The binder covered a largely hydrophobic surface of an NAD(P)-binding domain-containing protein from Streptomyces: an exposed β-strand, the helices on either side of it and a few charged residues around the rim. All structures were predictions, and effects on binding were inferred from how the modelled interfaces ranked, without measurement.

Target sequence: MERIGIIGVGEIGRAVVEGLSDGVEEPPEIHLSPRGARTAAELAGRYPNVRARAGNQDVVDGSDVVIVAVRPQDRAEALDALLVGLGRPGRPS

Starting antibody Fv: VH: QVQLVESGGGVVQPGRSLRLSCAASGFTFMISSMHWVRQAPGKGLEWVAIIQFDGSNKYYADSVKGRFTISRDNSKNTLHLQMNSLRAEDTAIYYCARLPTLSEILIIFIKNYVWGQGTTVTVSS VL: QSVLTQPPSVSEAPRQRVTISCSGSSSFIGDNYINWYQQFPGKAPKLLIYYDKQRPSGVSDRFSGSKSGTSASLAISGLQSEDEAYYYCAAWDYSLNRYVFGGGTKLTVL

Folding the sequences together gives this model.
Amino acid sequence: MERIGIIGVGEIGRAVVEGLSDGVEEPPEIHLSPRGARTAAELAGRYPNVRARAGNQDVVDGSDVVIVAVRPQDRAEALDALLVGLGRPGRPS
Amino acid sequence: QVQLVESGGGVVQPGRSLRLSCAASGFTFMISSMHWVRQAPGKGLEWVAIIQFDGSNKYYADSVKGRFTISRDNSKNTLHLQMNSLRAEDTAIYYCARLPTLSEILIIFIKNYVWGQGTTVTVSS
Amino acid sequence: QSVLTQPPSVSEAPRQRVTISCSGSSSFIGDNYINWYQQFPGKAPKLLIYYDKQRPSGVSDRFSGSKSGTSASLAISGLQSEDEAYYYCAAWDYSLNRYVFGGGTKLTVL
Repeated sequence: MERIGIIGVGEIGRAVVEGLSDGVEEPPEIHLSPRGARTAAELAGRYPNVRARAGNQDVVDGSDVVIVAVRPQDRAEALDALLVGLGRPGRPS
Repeated sequence: QVQLVESGGGVVQPGRSLRLSCAASGFTFMISSMHWVRQAPGKGLEWVAIIQFDGSNKYYADSVKGRFTISRDNSKNTLHLQMNSLRAEDTAIYYCARLPTLSEILIIFIKNYVWGQGTTVTVSS
Repeated sequence: QSVLTQPPSVSEAPRQRVTISCSGSSSFIGDNYINWYQQFPGKAPKLLIYYDKQRPSGVSDRFSGSKSGTSASLAISGLQSEDEAYYYCAAWDYSLNRYVFGGGTKLTVL
């Protein structure tokens, strides 16, 4: 079972969590970034498969799929930042 | 144990139809954009179609547009390719694949990618 | 004209380093991430490098990707006879919503 990380837990991030979890018999393990902590805590309390993590790097390192729910104009910058983080082996984040 | 298994290939006459299926396991299918890619005998890889994770956004290579329809059933973890009005130039091995692809709405960065073993389609008189 | 152009073949001796090029317009190469696939005869392709330089789990660090200007490159160091295969560059074209493959390069290990 793939572990799912979500960075940017706003309306889109909530919808993704609900879509992966509601009515699913064996939902995936989901790790939420700390940004938007109220939403992350609410979802973690509502779904047993959901955990709020201490930082974005914890989400990236603990996940097989990382979803970055950002606005279209921010996509290239966000992906570059994600790829830089993944490209630095042995570096904690 | 990420896996894709294609089925439904065969030998058909020009103008006929075939429906290919691809069974997915070991990954979260419903958030994955899925592709069909084909390879004619002795030739390179040719992209055929994509269906994005939400099922509504579908795009096709010009060579198959209007004749082929990609679809998915997230409840069964299956991908399909309906191939109508088949031509000799559609003869190929057809692969389903999870490929690096950005979404219009969000970035979905996947660490594990996979191709199926392929299913052979031969279109000849 | 192909959007991504690769040499038909390259060759190099064992234990040496080889580079396989993938050329395109500067805007295409600059605007889109390049992926690389390995394909042995009779087998399905396998992802080697994605988003320019990321290696999937299980891919040797002998394989690396880079890009500059009008081209992307796959480098293979410490060549082994088991590296003889076809290699394809590819990209998701953001602007046209299509996946593009290069024509493929046959690598021969002398």

Numbering runs sequentially along each chain and follows no antibody scheme. In the starting design, CDR-H3 lay along the target strand, with heavy Ile107, Phe109 and Lys111 pairing backbone to backbone with target Val68, Val66 and Asp64. In CDR-H1, heavy Met30 and Ile31 rested against target Leu20 and Val65. Heavy Arg98 formed a salt bridge with target Glu2, while light Tyr33, Tyr51 and Gln54 gathered around target Leu83.

## Variant 1: heavy 105 and 109

Mutating heavy isoleucine 105 to glycine and phenylalanine 109 to leucine gave a variant that ranked better and became the current lead. Leu109 kept the backbone bond to target Val66 and the packing against Leu82, Leu83 and Leu86, so those contacts needed no aromatic ring. Heavy 104 and 105 lost their backbone bonds to target Arg75, while heavy Lys111 gained contact with target Leu86. Neither mutation can be credited alone.

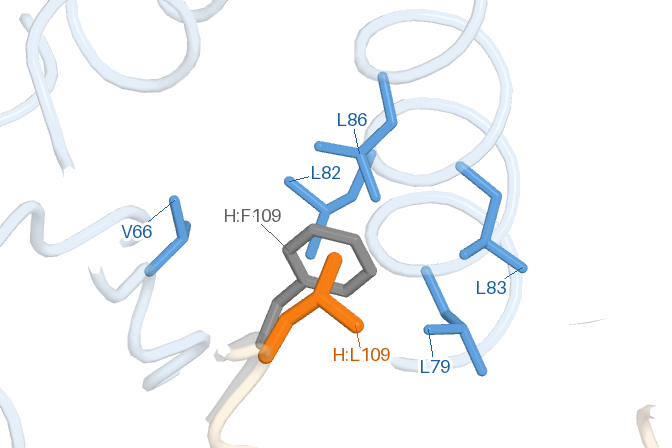
Heavy phenylalanine 109 to leucine, with the old side chain gray, the new one orange and target Val66, Leu79, Leu82, Leu83 and Leu86 blue. In every panel, a dashed line is a polar contact in that particular model; the text counts only contacts that most of the models share.

## Variant 2: heavy 107

Heavy isoleucine 107 to tyrosine ranked far worse than the current lead. Tyrosine preserved the backbone bond to target Val68 and the contacts with Arg75 and Leu79, and added packing against Val68. These contacts do not explain the drop, though the ring may be too bulky between strand and helix.

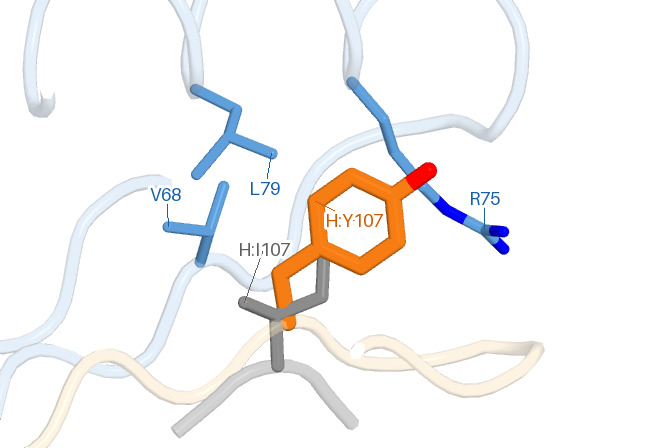
Heavy isoleucine 107 to tyrosine, beside target Val68, Arg75 and Leu79.

## Variant 3: light 51

With light tyrosine 51 mutated to arginine, the design ranked far worse. Tyrosine had covered target Leu83, whereas the charged arginine found no lasting partner. The binder shifted, and heavy Leu106 and Ile108 formed backbone bonds with target Val68 and Val66. The ring probably helped hold the Fv in position.

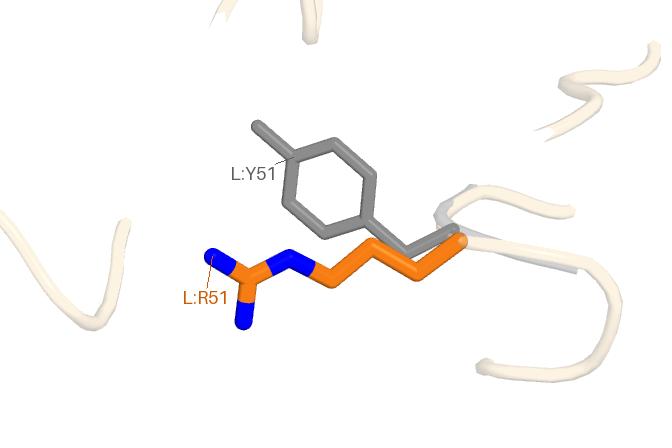
Light tyrosine 51 to arginine, with the old binder overlaid on the variant's pose.

## Variant 4: heavy 111

Heavy lysine 111 to arginine ranked worse. Arginine retained the hydrogen bonds to the backbones of target Val60, Ser63 and Asp64, losing only the packing against Ser63. Since the charge was unchanged, lysine's smaller tip may simply fit this turn better.

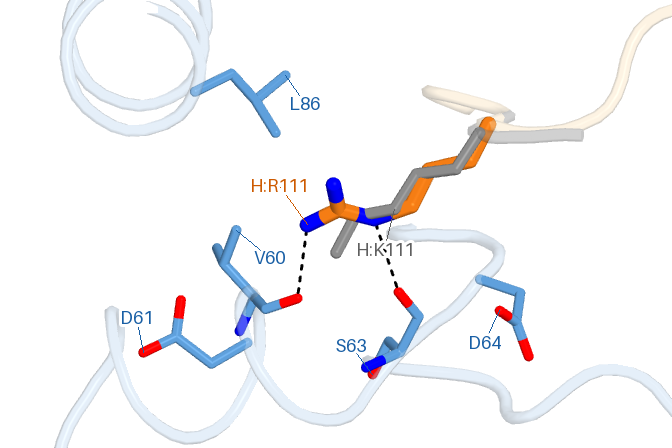
Heavy lysine 111 to arginine, among target Val60, Asp61, Ser63, Asp64 and Leu86.

## Variant 5: heavy 31

The variant carrying heavy isoleucine 31 to aspartate ranked far worse. Hydrophobic contact with target Val65 gave way to a carboxylate near target Glu2. Lost packing and repulsion between like charges probably both contributed.

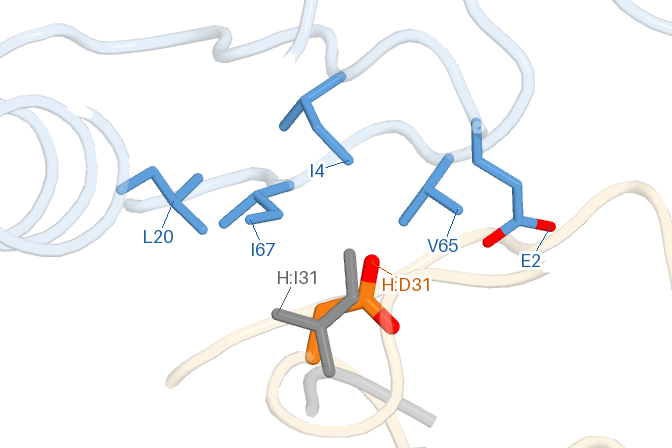
Heavy isoleucine 31 to aspartate, with target Glu2, Ile4, Leu20, Val65 and Ile67.

## Variant 6: heavy 31

Heavy isoleucine 31 to arginine ranked far worse than the current lead. The complex could not be modelled reliably, so no new contacts could be read. With both charges faring badly, the likeliest reading is that the patch around target Val65 prefers a nonpolar partner.

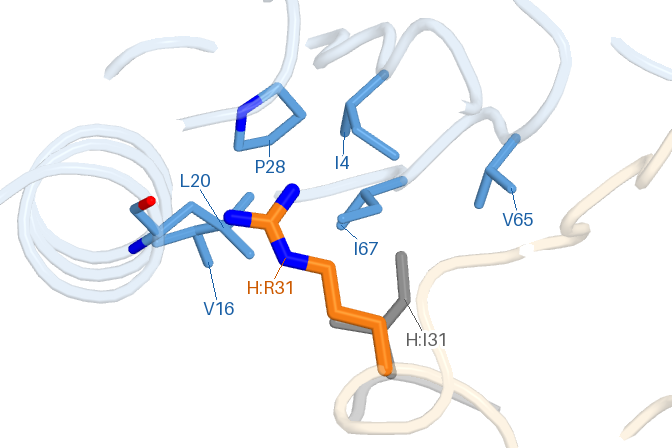
Heavy isoleucine 31 to arginine, overlaid on the earlier pose near target Ile4, Val16, Leu20, Val65 and Ile67.

## Variant 7: heavy 107 and 109

Together, heavy isoleucine 107 to tyrosine and leucine 109 to isoleucine ranked far worse. Both backbone bonds survived, but Tyr107 traded packing against target Leu79 for Val68, and Ile109 left target Leu83 and Leu86 while gaining Leu79. The tyrosine had already caused a large drop alone, so this said little about Ile109.

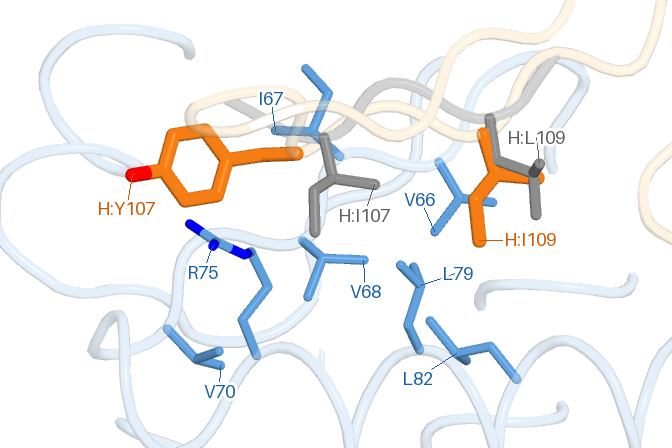
Heavy leucine 109 to isoleucine and isoleucine 107 to tyrosine, near target Val66, Val68, Arg75, Leu79 and Leu82.

## Variant 8: heavy 107 and 110

Pairing heavy isoleucine 107 to methionine with isoleucine 110 to methionine made the design rank worse. Met107 lost target Arg75 and lay against Val68, Ala78 and Leu79, while Met110 stayed on target Val65. Heavy Lys111 exchanged its hydrogen bonds to target Val60 and Ser63 for a salt bridge with Asp64, coming close to the target's like-charged Arg3. That rearrangement may have been costly, but neither mutation was isolated.

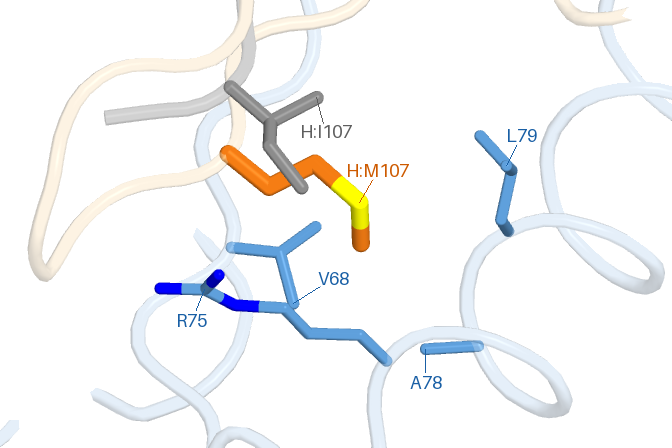
Heavy isoleucine 107 to methionine, with target Val68, Arg75, Ala78 and Leu79.

## Variant 9: heavy 112

Heavy asparagine 112 to serine ranked worse. Asparagine had only grazed target Glu2 and Asp64, and the shorter serine brushed Glu2 alone. Such faint contacts offer no clear explanation.

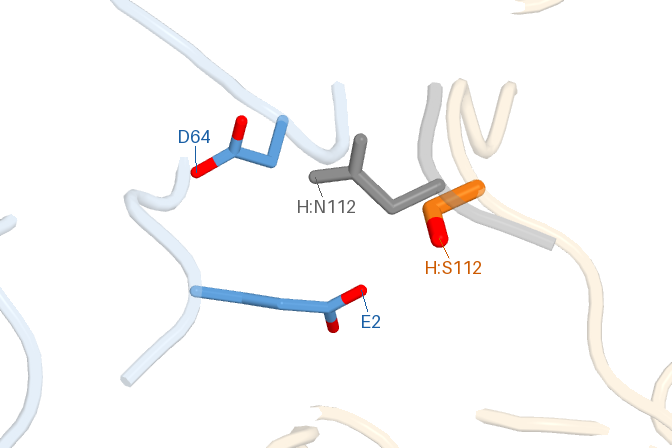
Heavy asparagine 112 to serine, near target Glu2 and Asp64.

## Variant 10: heavy 109 and 112

A variant combining heavy leucine 109 to isoleucine and asparagine 112 to glutamate ranked far worse. Ile109 again met target Leu79 and Leu82 while losing Leu83 and Leu86, and Glu112 made no persistent contact. A negative charge plausibly sits poorly near target Glu2 and Asp64, although this pair could not separate the two effects.

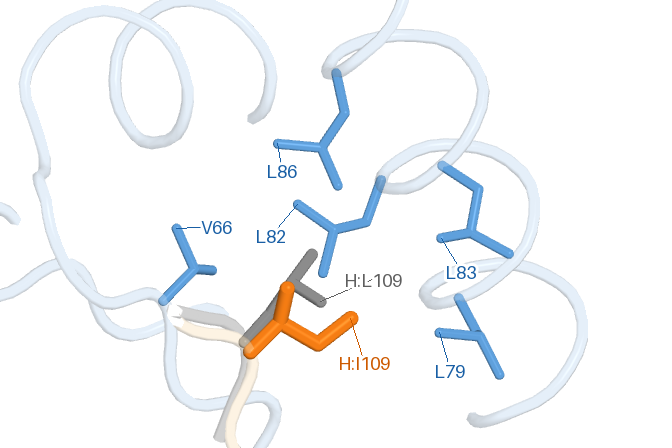
Heavy leucine 109 to isoleucine, with target Val66, Leu79, Leu82, Leu83 and Leu86.

## Variant 11: heavy 26 and 112

Heavy glycine 26 to alanine, made alongside asparagine 112 to threonine, ranked worse. Both positions still skimmed target Glu2, but the faint contact between heavy 112 and target Asp64 disappeared, and heavy Leu109 lost target Leu83. These small changes leave the cause uncertain.

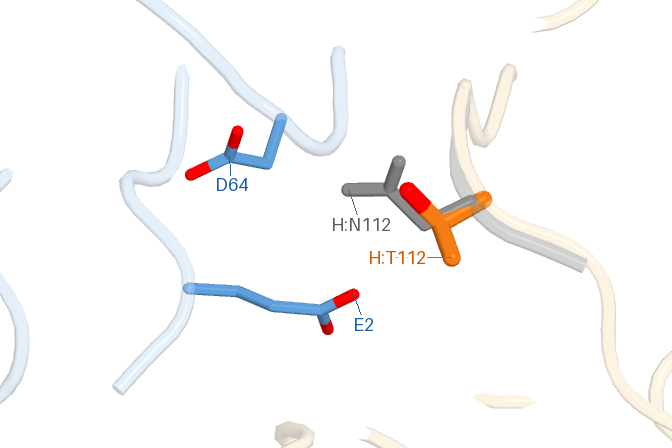
Heavy asparagine 112 to threonine, near target Glu2 and Asp64.

## Variant 12: heavy 107

After mutation of heavy isoleucine 107 to alanine, the design ranked worse. Alanine touched target Val68 but lost the backbone bond to it, along with the packing against Arg75 and Leu79. Heavy Leu106 and Ile108 also came away from target Ile67, suggesting that isoleucine helps seat this whole stretch of the loop.

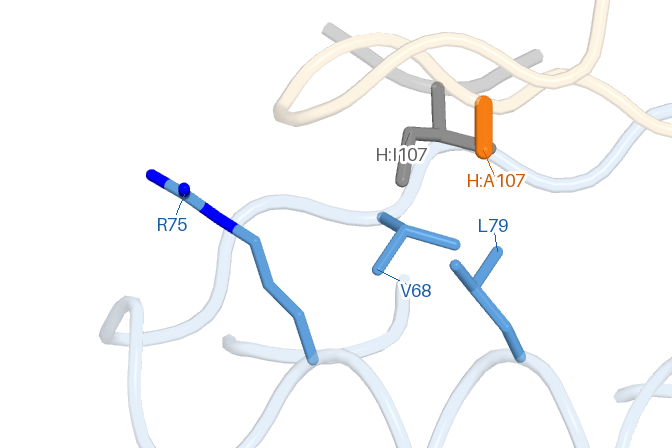
Heavy isoleucine 107 to alanine, beside target Val68, Arg75 and Leu79.

## Variant 13: heavy 110

Heavy isoleucine 110 to serine ranked better, and Ser110 joined Gly105 and Leu109 in the current lead. Packing against target Val65 dwindled to glancing contacts with Glu2, Asp64 and Val65, while heavy Leu106 gained contact with target Ile12. A small polar residue may suit this acidic edge or let the loop settle, but the contacts do not establish why.

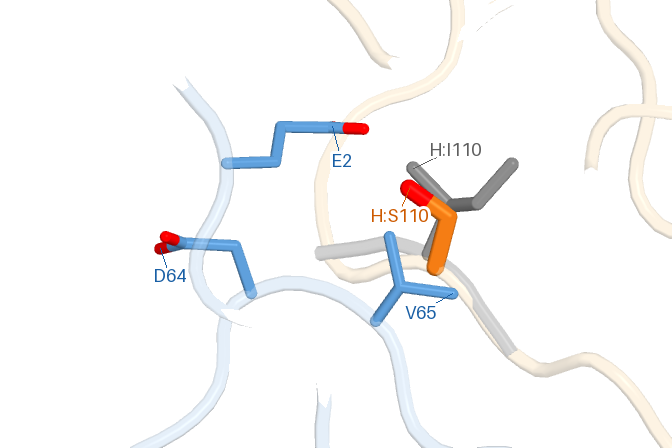
Heavy isoleucine 110 to serine, with target Glu2, Asp64 and Val65.

## Variant 14: heavy 109

Made alone, heavy leucine 109 to isoleucine ranked better and was carried forward. Isoleucine kept the backbone bond to target Val66 and the contact with Leu82 but lost Leu83 and Leu86, so added packing was not the explanation. Its β-branched side chain may favor the strand conformation. The drops in variants 7 and 10 probably came from the partner mutations, although those variants also lacked heavy Ser110.

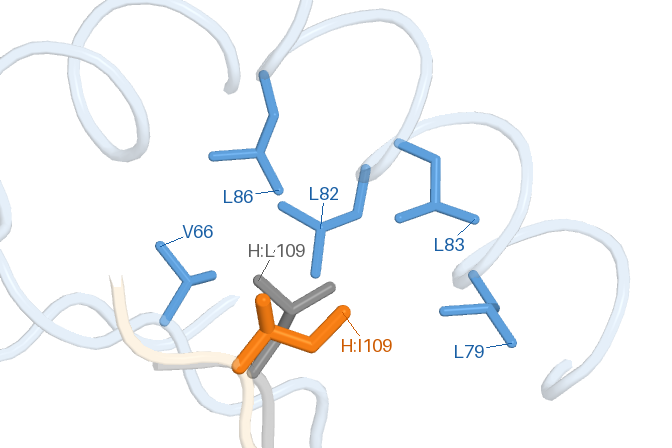
Heavy leucine 109 to isoleucine, among target Val66, Leu79, Leu82, Leu83 and Leu86.

## Variant 15: heavy 103 and 104

Heavy serine 103 to aspartate plus glutamate 104 to asparagine ranked about the same, and the current lead was kept. Position 103 still bonded to target Arg75 through its backbone, and 104 remained at the fringe of that residue. Contacts like these probably depend little on the side chains.

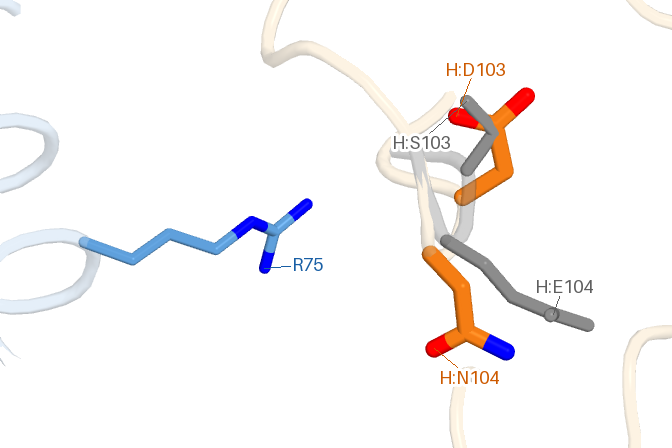
Heavy serine 103 to aspartate and glutamate 104 to asparagine, beside target Arg75.

## The resulting design and the target's preferences

Variant 14 was the best overall and ranked far better than the start, with a confidently predicted interface. It carried heavy isoleucine 105 to glycine, phenylalanine 109 to isoleucine and isoleucine 110 to serine.

Final sequence: VH: QVQLVESGGGVVQPGRSLRLSCAASGFTFMISSMHWVRQAPGKGLEWVAIIQFDGSNKYYADSVKGRFTISRDNSKNTLHLQMNSLRAEDTAIYYCARLPTLSEGLIIISKNYVWGQGTTVTVSS VL: QSVLTQPPSVSEAPRQRVTISCSGSSSFIGDNYINWYQQFPGKAPKLLIYYDKQRPSGVSDRFSGSKSGTSASLAISGLQSEDEAYYYCAAWDYSLNRYVFGGGTKLTVL

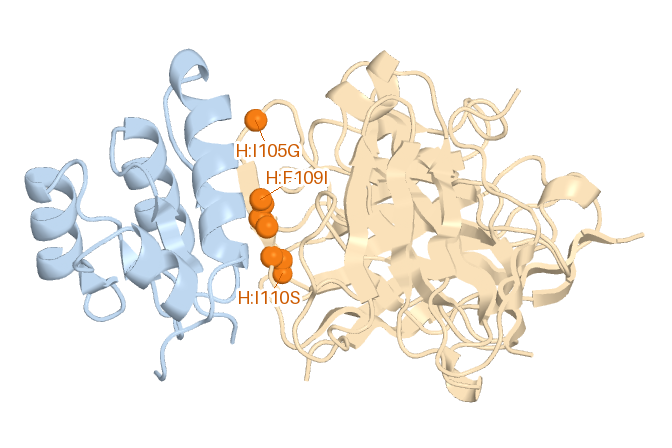
The whole final complex, with the target pale blue, the binder pale orange and side chains that differ from the start as orange spheres.

The predictions favored a CDR-H3 that pairs with the backbone of target Val68, Val66 and Asp64 through heavy 107, 109 and 111. Isoleucine was preferred at both 107 and 109, and lysine over arginine at 111. Around these anchors, they favored a small serine at heavy 110, asparagine at heavy 112, a hydrophobic residue at heavy 31 and tyrosine at light 51 against target Leu83. The salt bridge from heavy Arg98 to target Glu2 and the packing of heavy Met30, Leu106 and Ile108 and light Tyr33 were present in the final design but were never tested directly.

Heavy 103 and 104 tolerated the one pair of mutations tried. For predicted binding, the things to avoid were charge at heavy 31, arginine at light 51, a bulkier, more flexible or much smaller side chain at heavy 107, and probably an acidic residue at heavy 112, near target Glu2 and Asp64.